Scientist: The target is a chlorinating enzyme: MSGVANLIEDPDLRAFEENGVIGPFRLYSPDEAKAMLRRIRIGNQDRSHVLFDNEVNYDRHFDIPELAQHIGHPTIVEKVGKILGPDLLAWRTEFFPKFPGTPGTEWHQVRNYQYATGTAMLQHSTQSDDLPLDITVWTTFTEATRENGCMKFLPGSHRTLYYDESKSITMGRGGQYSSVNAMEDSGSFFGYDFKEFRVDPEWVPPEEEALAMEMQAGQCVIFTARCVHASYPNTTQRSTRFAIASRYVPTEVKVYPGWPSFEAHGGYFDLTHYGAVLVAGQDTYGHNKIRSTDNRGRPFPHHTVAAAAR

The starting minibinder is: MTVLKFEGELTDEQFAKLHPEYAEAVAKLKPGQKFEYFDDDDEGADKVVQRDKKGTLNLFLMVAA

Computed backbone of the complex, before any changes:
């Protein structure tokens, strides 16, 4: 009876297919989110593990129990599972602080995370480029407003290639402008001038069509990075916006395939102890290193989903 | 642009009275080390406390320049 299920439209799935972004959704009360942020900031102080021998806050879910639980939040797994299917990997968590006076990030689009190194960090096991490859859940642990730097999106833009990551190959070692000029050279948040990656150099992101995603602490927005996105500047005198992204792929996607390490954002990332985290379903492909426990041996959350029911 | 605005000095005891939730993390700071934290009771400000060479804590507020 899968045909009957396909006739009953899920409103979230319909909205995602149309817009490439859905939300906001409540994960935590504001008080819970604030308590989590306090614990996360305390846990972030200890960077002694080799995974964190850099200045970038990738994958702190291996050390910070609140993030370890967060990546497997039941609401996240349910909603992301509707988009990507029942067999889900969390492959990255990432801090997004925006302090008072910090400029906005420029408009950009990401398909397979190729900008930083010139080689795709996410590689699909098939030749089709039309399938959704990854989903980001961006959760704010503070208020996120237009004034303190919430995200903004161009709804529907995920259908069109506006930014071509493969140009990073033709710009030397994948077009990476090293950390030496990351924040000064182009005004780019990540050390890229995203205008250089535009398929049509005369296309300008239509700011008037931007959807500002204002959220309360404990809410999240769910999107494909293929949806053109950015964030407003924090123009407040003293109000910090602090969000954390968790990023998901189906088990068929290869994550850092065969990579021992990479260099990006002025840091070196040793992948020896890295693994994706299976937060739902089963890994029938076997081509990713999977971590079932964090750095202290505590199990990550996992949801069992009947694969045949999809 | 974000800058650190010096707000004053305090002892570990004074800090712990204000922020019992962070007291242990701050007590571990060696001279020169910093702890960045979120202060919801002060309009959600982000702050830095740094241990100086005398063993006291220097408090800074993250503000727009």

Every structure and binding outcome here is computed, not measured.

The first trial makes G44Y in binder strand 3 and L61W in strand 4. G44 only grazes target R238, S239 and T240, and L61 grazes R238. Assess whether the pair damages binding.

Colleague: It does; predicted binding suffers badly. Y44 lies against target K34 and T142 and forms a backbone hydrogen bond with T240, while W61 meets R238. The pose shifts, perhaps to accommodate the added bulk, though neither mutation can be blamed alone.

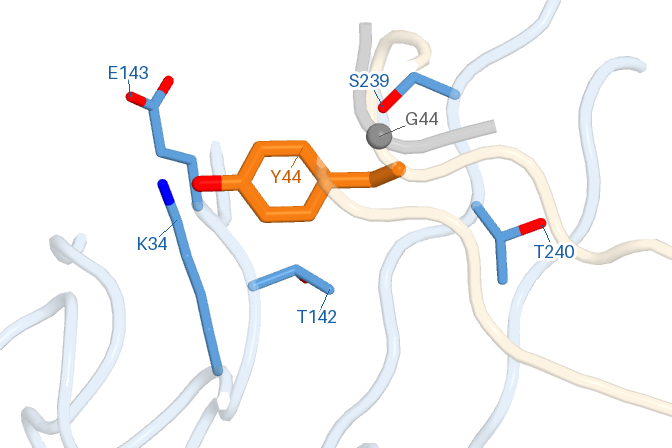
G44Y near target K34, T142 and T240, with the old side chain gray, the new one orange and target residues blue. Each close-up shows one of several predicted models, with close polar atoms joined by dashes; the discussion ignores those that don't recur across predictions.

Scientist: Binder loop residue D40 rests against target K34 and forms a salt bridge with it. What's the effect of D40E on binding?

Colleague: Neutral, as predicted. E40 still touches target K34 but pairs its charge with R38. Trading one positive partner for another may be an even exchange.

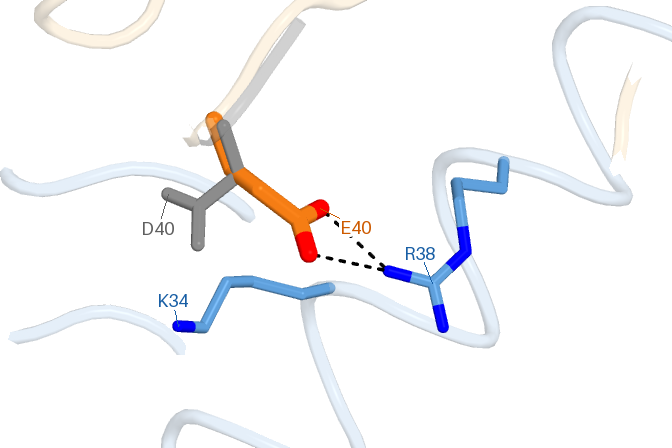
D40E beside target K34 and R38.

Scientist: Would the loop mutations L29I and D40S disrupt binding? Binder L29 just brushes target Q45, and D40 has that bridge to K34.

Colleague: No, modelled binding looks undisturbed. I29 has no lasting target contact, and S40 touches target K34 without a salt bridge, which suggests the bridge is dispensable.

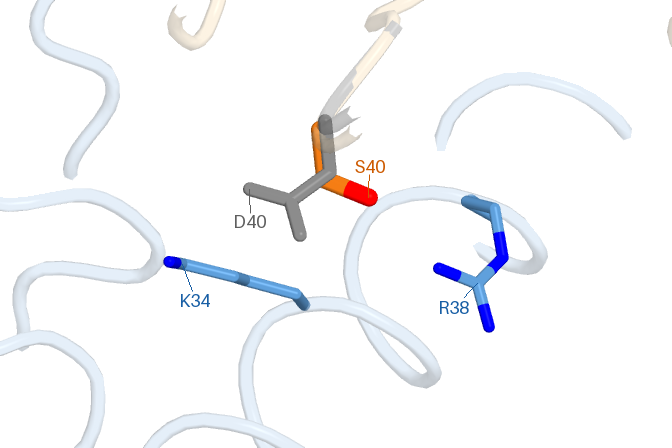
D40S with target K34 and R38.

Scientist: In binder strand 4, M62 lies against target F99. Should I expect M62D to leave binding intact, or change it?

Colleague: Expect a change for the worse. D62 still touches target F99, but a short, negatively charged side chain is probably a poor partner for an aromatic ring.

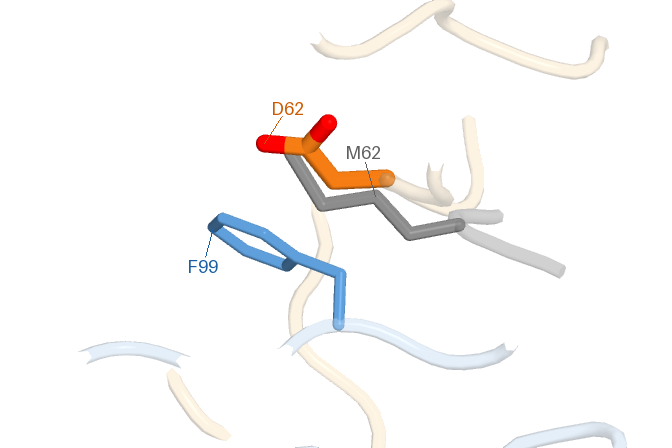
M62D next to target F99.

Scientist: Binder F38, in strand 2, contacts target K34, L37 and T142. D46, in strand 3, bridges to target R41 and touches F99 and T240. Assess whether F38I with D46T damages binding.

Colleague: It doesn't; predicted binding is stable. I38 keeps only target L37, while T46 touches F99 and hydrogen-bonds to T240. That bond may help offset the lost packing and salt bridge.

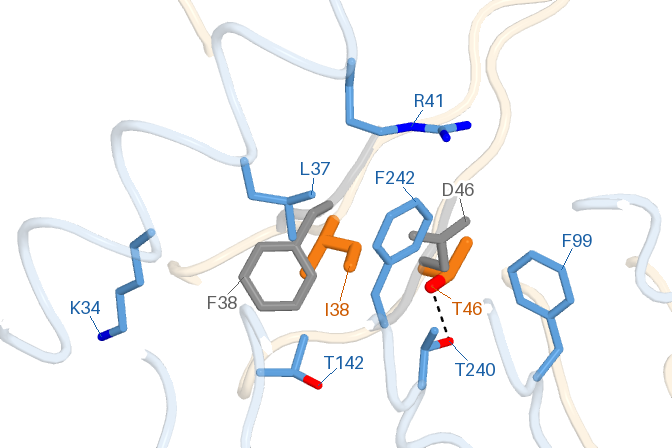
F38I and D46T among target K34, L37, R41, F99, T142 and T240.

Scientist: In the binder's loops, M1 shares a backbone hydrogen bond with target G101, and E43 skims R238 and S239. What's the effect of M1L with E43I?

Colleague: Negative, by prediction. L1 has no stable contact, binder T2 loses its hydrogen bonds to target P100 and T102, and I43 remains peripheral. Binder K47 also comes near target R238, so repulsion may contribute.

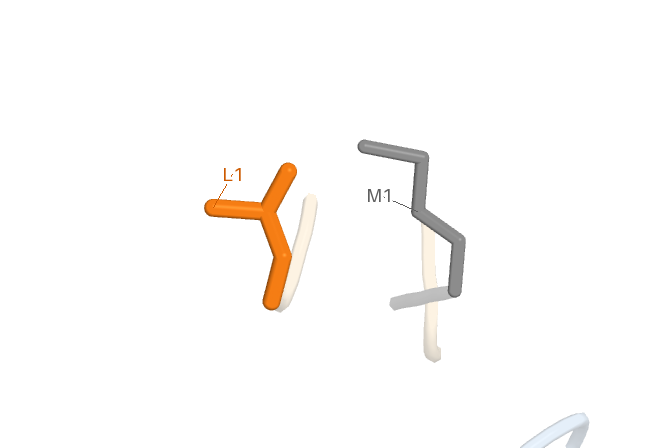
M1L, with the old binder laid onto the new pose.

Scientist: Would E43P with G44E disrupt binding? Both binder residues, at the entrance to strand 3, make only glancing contact around target R238 and S239.

Colleague: No, binding looks undisturbed in the prediction. P43 makes no steady contact and E44 hardly reaches the target, which may be why they are tolerated.

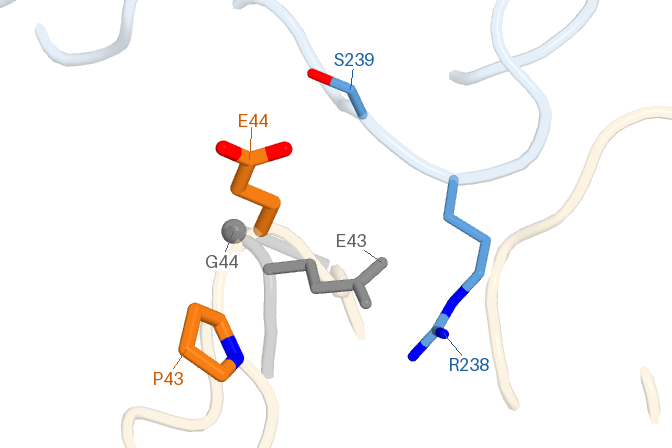
E43P and G44E near target R238 and S239.

Scientist: Should I expect F38Y with E43Y to leave binding intact, or change it? Binder F38 sits against target K34, L37 and T142, with E43 at the fringe of R238 and S239.

Colleague: Change it, for the worse, according to the prediction. Y38 keeps the same partners, and Y43 leans on target R238, which binder K47 again approaches. That repulsion or the added hydroxyl at 38 could be costly. The starting design remains the running best.

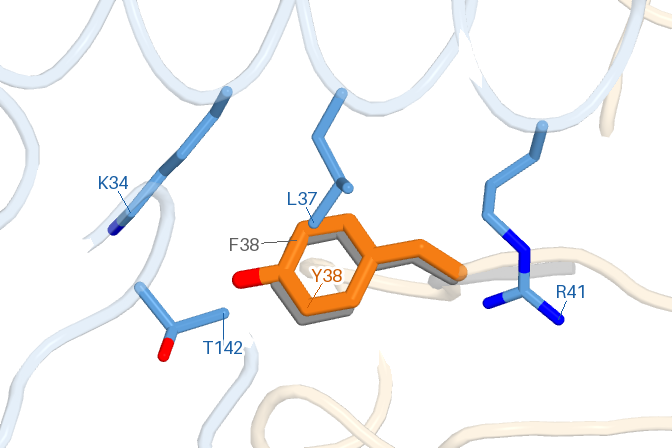
F38Y among target K34, L37, R41 and T142.

Scientist: Back at binder M62, which rests on target F99, assess whether M62K damages binding.

Colleague: It doesn't; predicted binding improves, and M62K enters the running best. K62 still contacts target F99, and its long chain and positive tip plausibly suit the ring. Binder E7 gains a salt bridge to target R238, and E43 a backbone hydrogen bond to S239. Binder M1 and T2 lose their hydrogen bonds, so those appear nonessential.

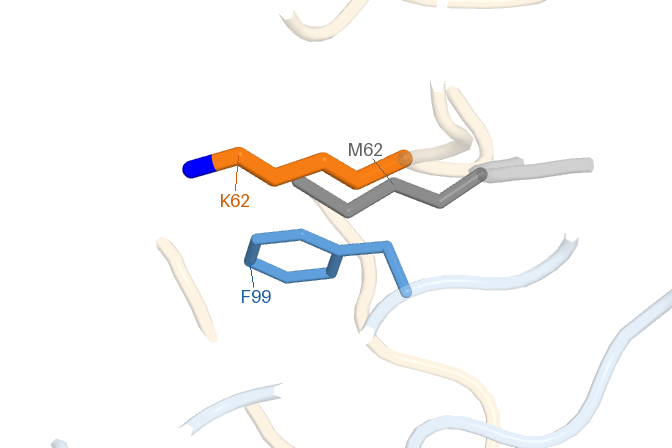
M62K next to target F99.

Scientist: On that background, what's the effect of Y37W with D42E? Binder Y37, in strand 2, scarcely meets target R41, and loop residue D42 bridges to R238.

Colleague: Negative, as modelled. W37 only grazes target I42 and Q45, and E42 loses the bridge. Aspartate's shorter reach may place the charge better, though the tryptophan could also be responsible.

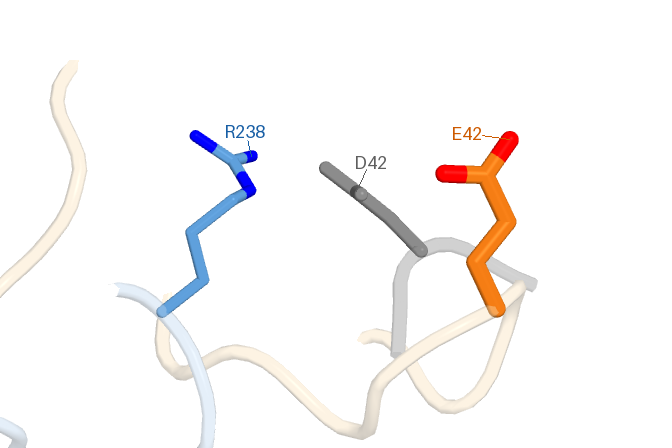
D42E beside target R238.

Scientist: Binder Y22, in helix 2, lies against target R38 and I42, and G44 now has a backbone hydrogen bond with T240. Would Y22W with G44S disrupt binding?

Colleague: Yes, predicted binding weakens. S44 keeps the backbone bond, but W22 loses target I42, and binder E21 comes away from R38. The larger ring may fit this target helix less well, although its effect isn't isolated.

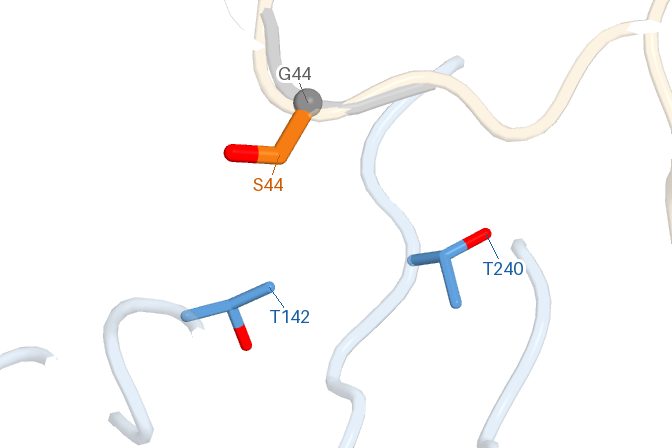
G44S with target T142 and T240.

Scientist: Binder E21, in helix 2, touches target R38, and V63, in strand 4, touches P100. Should I expect E21D with V63K to preserve binding, or change it?

Colleague: Expect a change for the better; both join the running best. D21 forms a salt bridge with target R38, while K63 only skirts F99, P100 and Q237. The new charge pair is a plausible reason, but neither mutation appears alone.

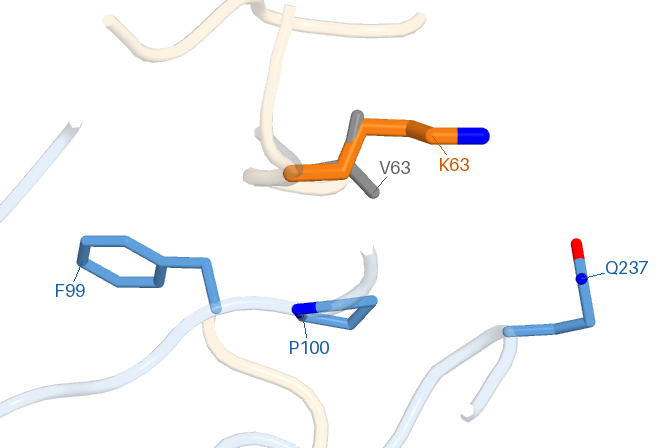
V63K near target F99, P100 and Q237.

Scientist: Binder A25, in helix 2, hardly reaches target I42, and F38 still contacts K34, L37 and T142. Assess whether A25V with F38W damages binding.

Colleague: It doesn't; computed binding improves, and both are carried forward. V25 settles against target I42 and Q45. W38 keeps the old partners and adds a backbone hydrogen bond to target R38. Together they probably cover the target helix more fully, outweighing the lost bridge from binder E36 to target R41.

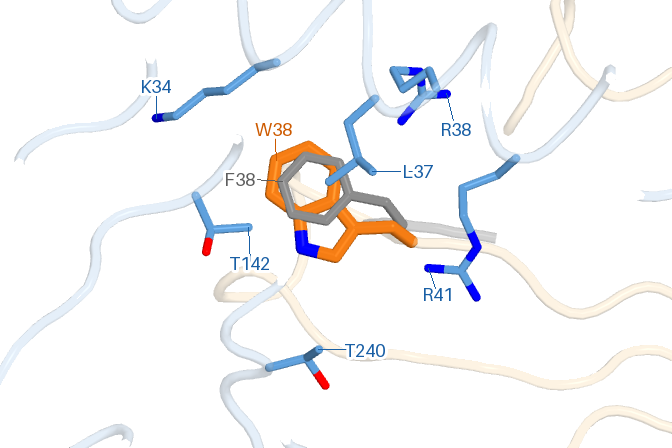
F38W among target K34, L37, R38 and T142.

Scientist: Binder F35, in strand 2, now lies across target R41, I42 and Q45. What's the effect of F35M?

Colleague: Negative, in the prediction. M35 keeps target I42 and Q45 but loses R41, and binder V25 loses Q45. A flexible chain seems to fill this site less well than the flat phenyl ring.

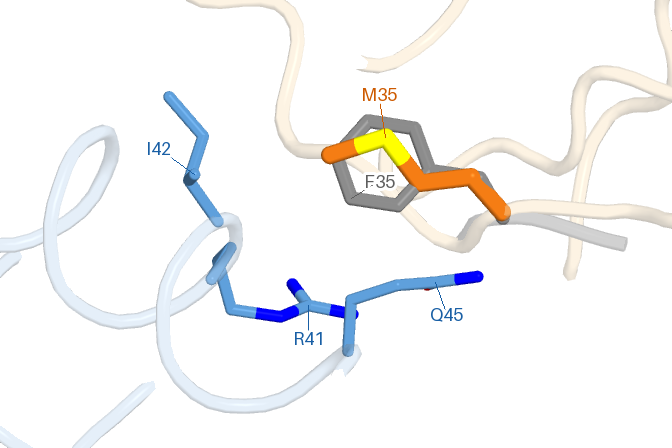
F35M beside target R41, I42 and Q45.

Scientist: Would F35L with A64V disrupt binding? Binder F35 has those same helix contacts, while A64, in strand 4, touches target P100 and Q237 and bonds to the Q237 backbone.

Colleague: Yes, modelled binding is severely disrupted. L35 only brushes target R41 and Q45. V64 moves its backbone bond to target P100 and lies against G101 and T102. Disturbing the helix and loop contacts together may explain the large drop.

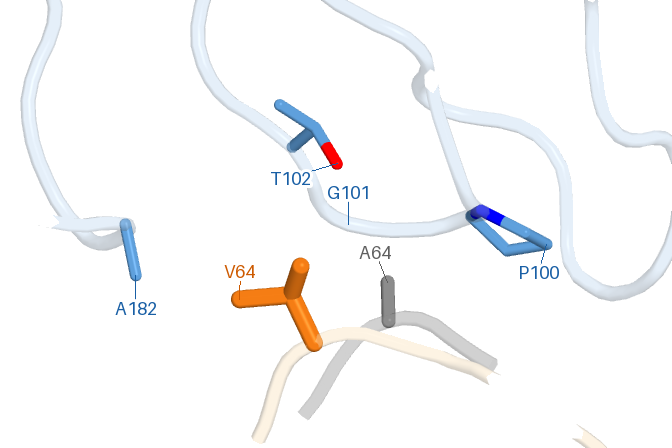
A64V near target P100, G101 and T102, with the old binder laid onto the new pose.

Scientist: Should I expect F35W with Y37F to leave binding intact, or change it? Binder F35 covers target R41, I42 and Q45, while Y37 grazes R41.

Colleague: Expect a change, much for the worse. W35 keeps target I42 and Q45 but loses R41, and F37 stays marginal. The binder's own K34 loses a backbone hydrogen bond to target Q45. Shape at 35 may matter more than aromaticity, though Y37F could share the blame.

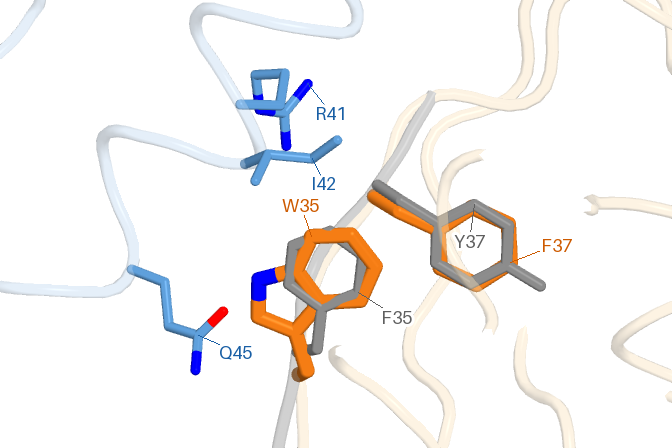
F35W and Y37F with target R41, I42 and Q45.

Scientist: Binder W38 contacts target K34, L37 and T142, with a backbone bond to R38, and K62 rests on F99. Assess whether W38Y with K62A damages binding.

Colleague: It does; predicted binding suffers. Y38 keeps the packing but loses the bond to target R38, and A62 touches M183 instead of F99. Either loss could account for the decline.

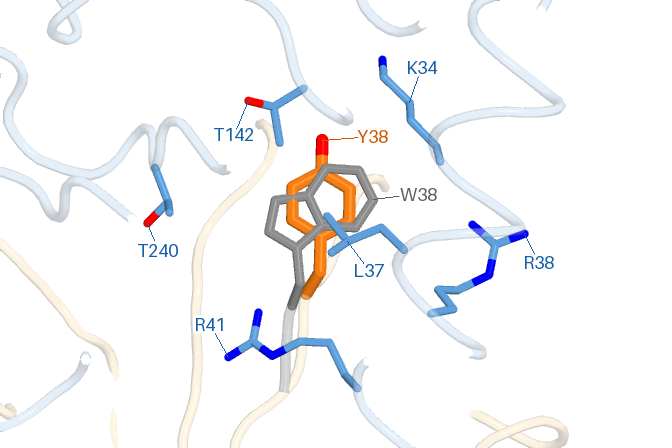
W38Y among target K34, L37, R38 and T142.

Scientist: Which design is best overall?

Colleague: The one carrying E21D, A25V, F38W, M62K and V63K. It is predicted to bind far better than the start, with a confidently modelled interface: MTVLKFEGELTDEQFAKLHPDYAEVVAKLKPGQKFEYWDDDDEGADKVVQRDKKGTLNLFLKKAA

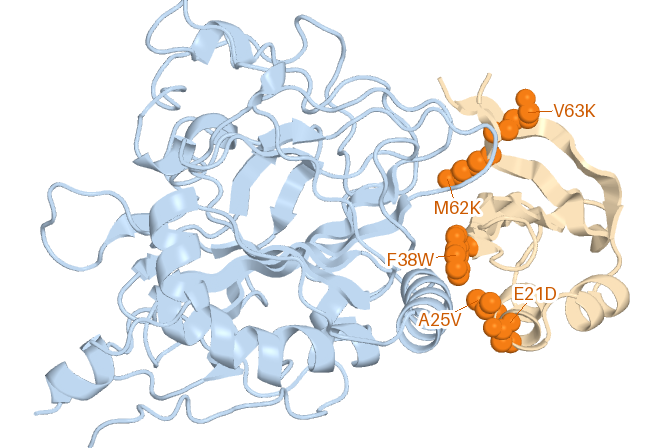
The final complex, with the target pale blue, the binder pale orange and side chains that differ from the start as orange spheres.

Scientist: What does this target want from a binder?

Colleague: The predictions favor well-fitted packing along the target helix from K34 to Q45, supplied by binder Y22, V25, F35 and W38. Phenylalanine at 35 has direct support, while V25 and W38 are supported as a pair. Around that patch, binder aspartates at 21, 42 and 46 meet target R38, R238 and R41, respectively, although 46 accepts threonine alongside F38I, and the acid at 40 looks optional.

At the target's loops, the predictions favor a long side chain at binder 62, preferably lysine, against F99. They also favor keeping binder G44 and A64, whose backbones bond to target T240 and Q237.

They argue against aspartate at binder 62 and against replacing F35. More tentatively, since these come from paired mutations, they disfavor tyrosine at 38, tryptophan at 22, glutamate at 42, valine at 64, and large rings at 44 and 61 together.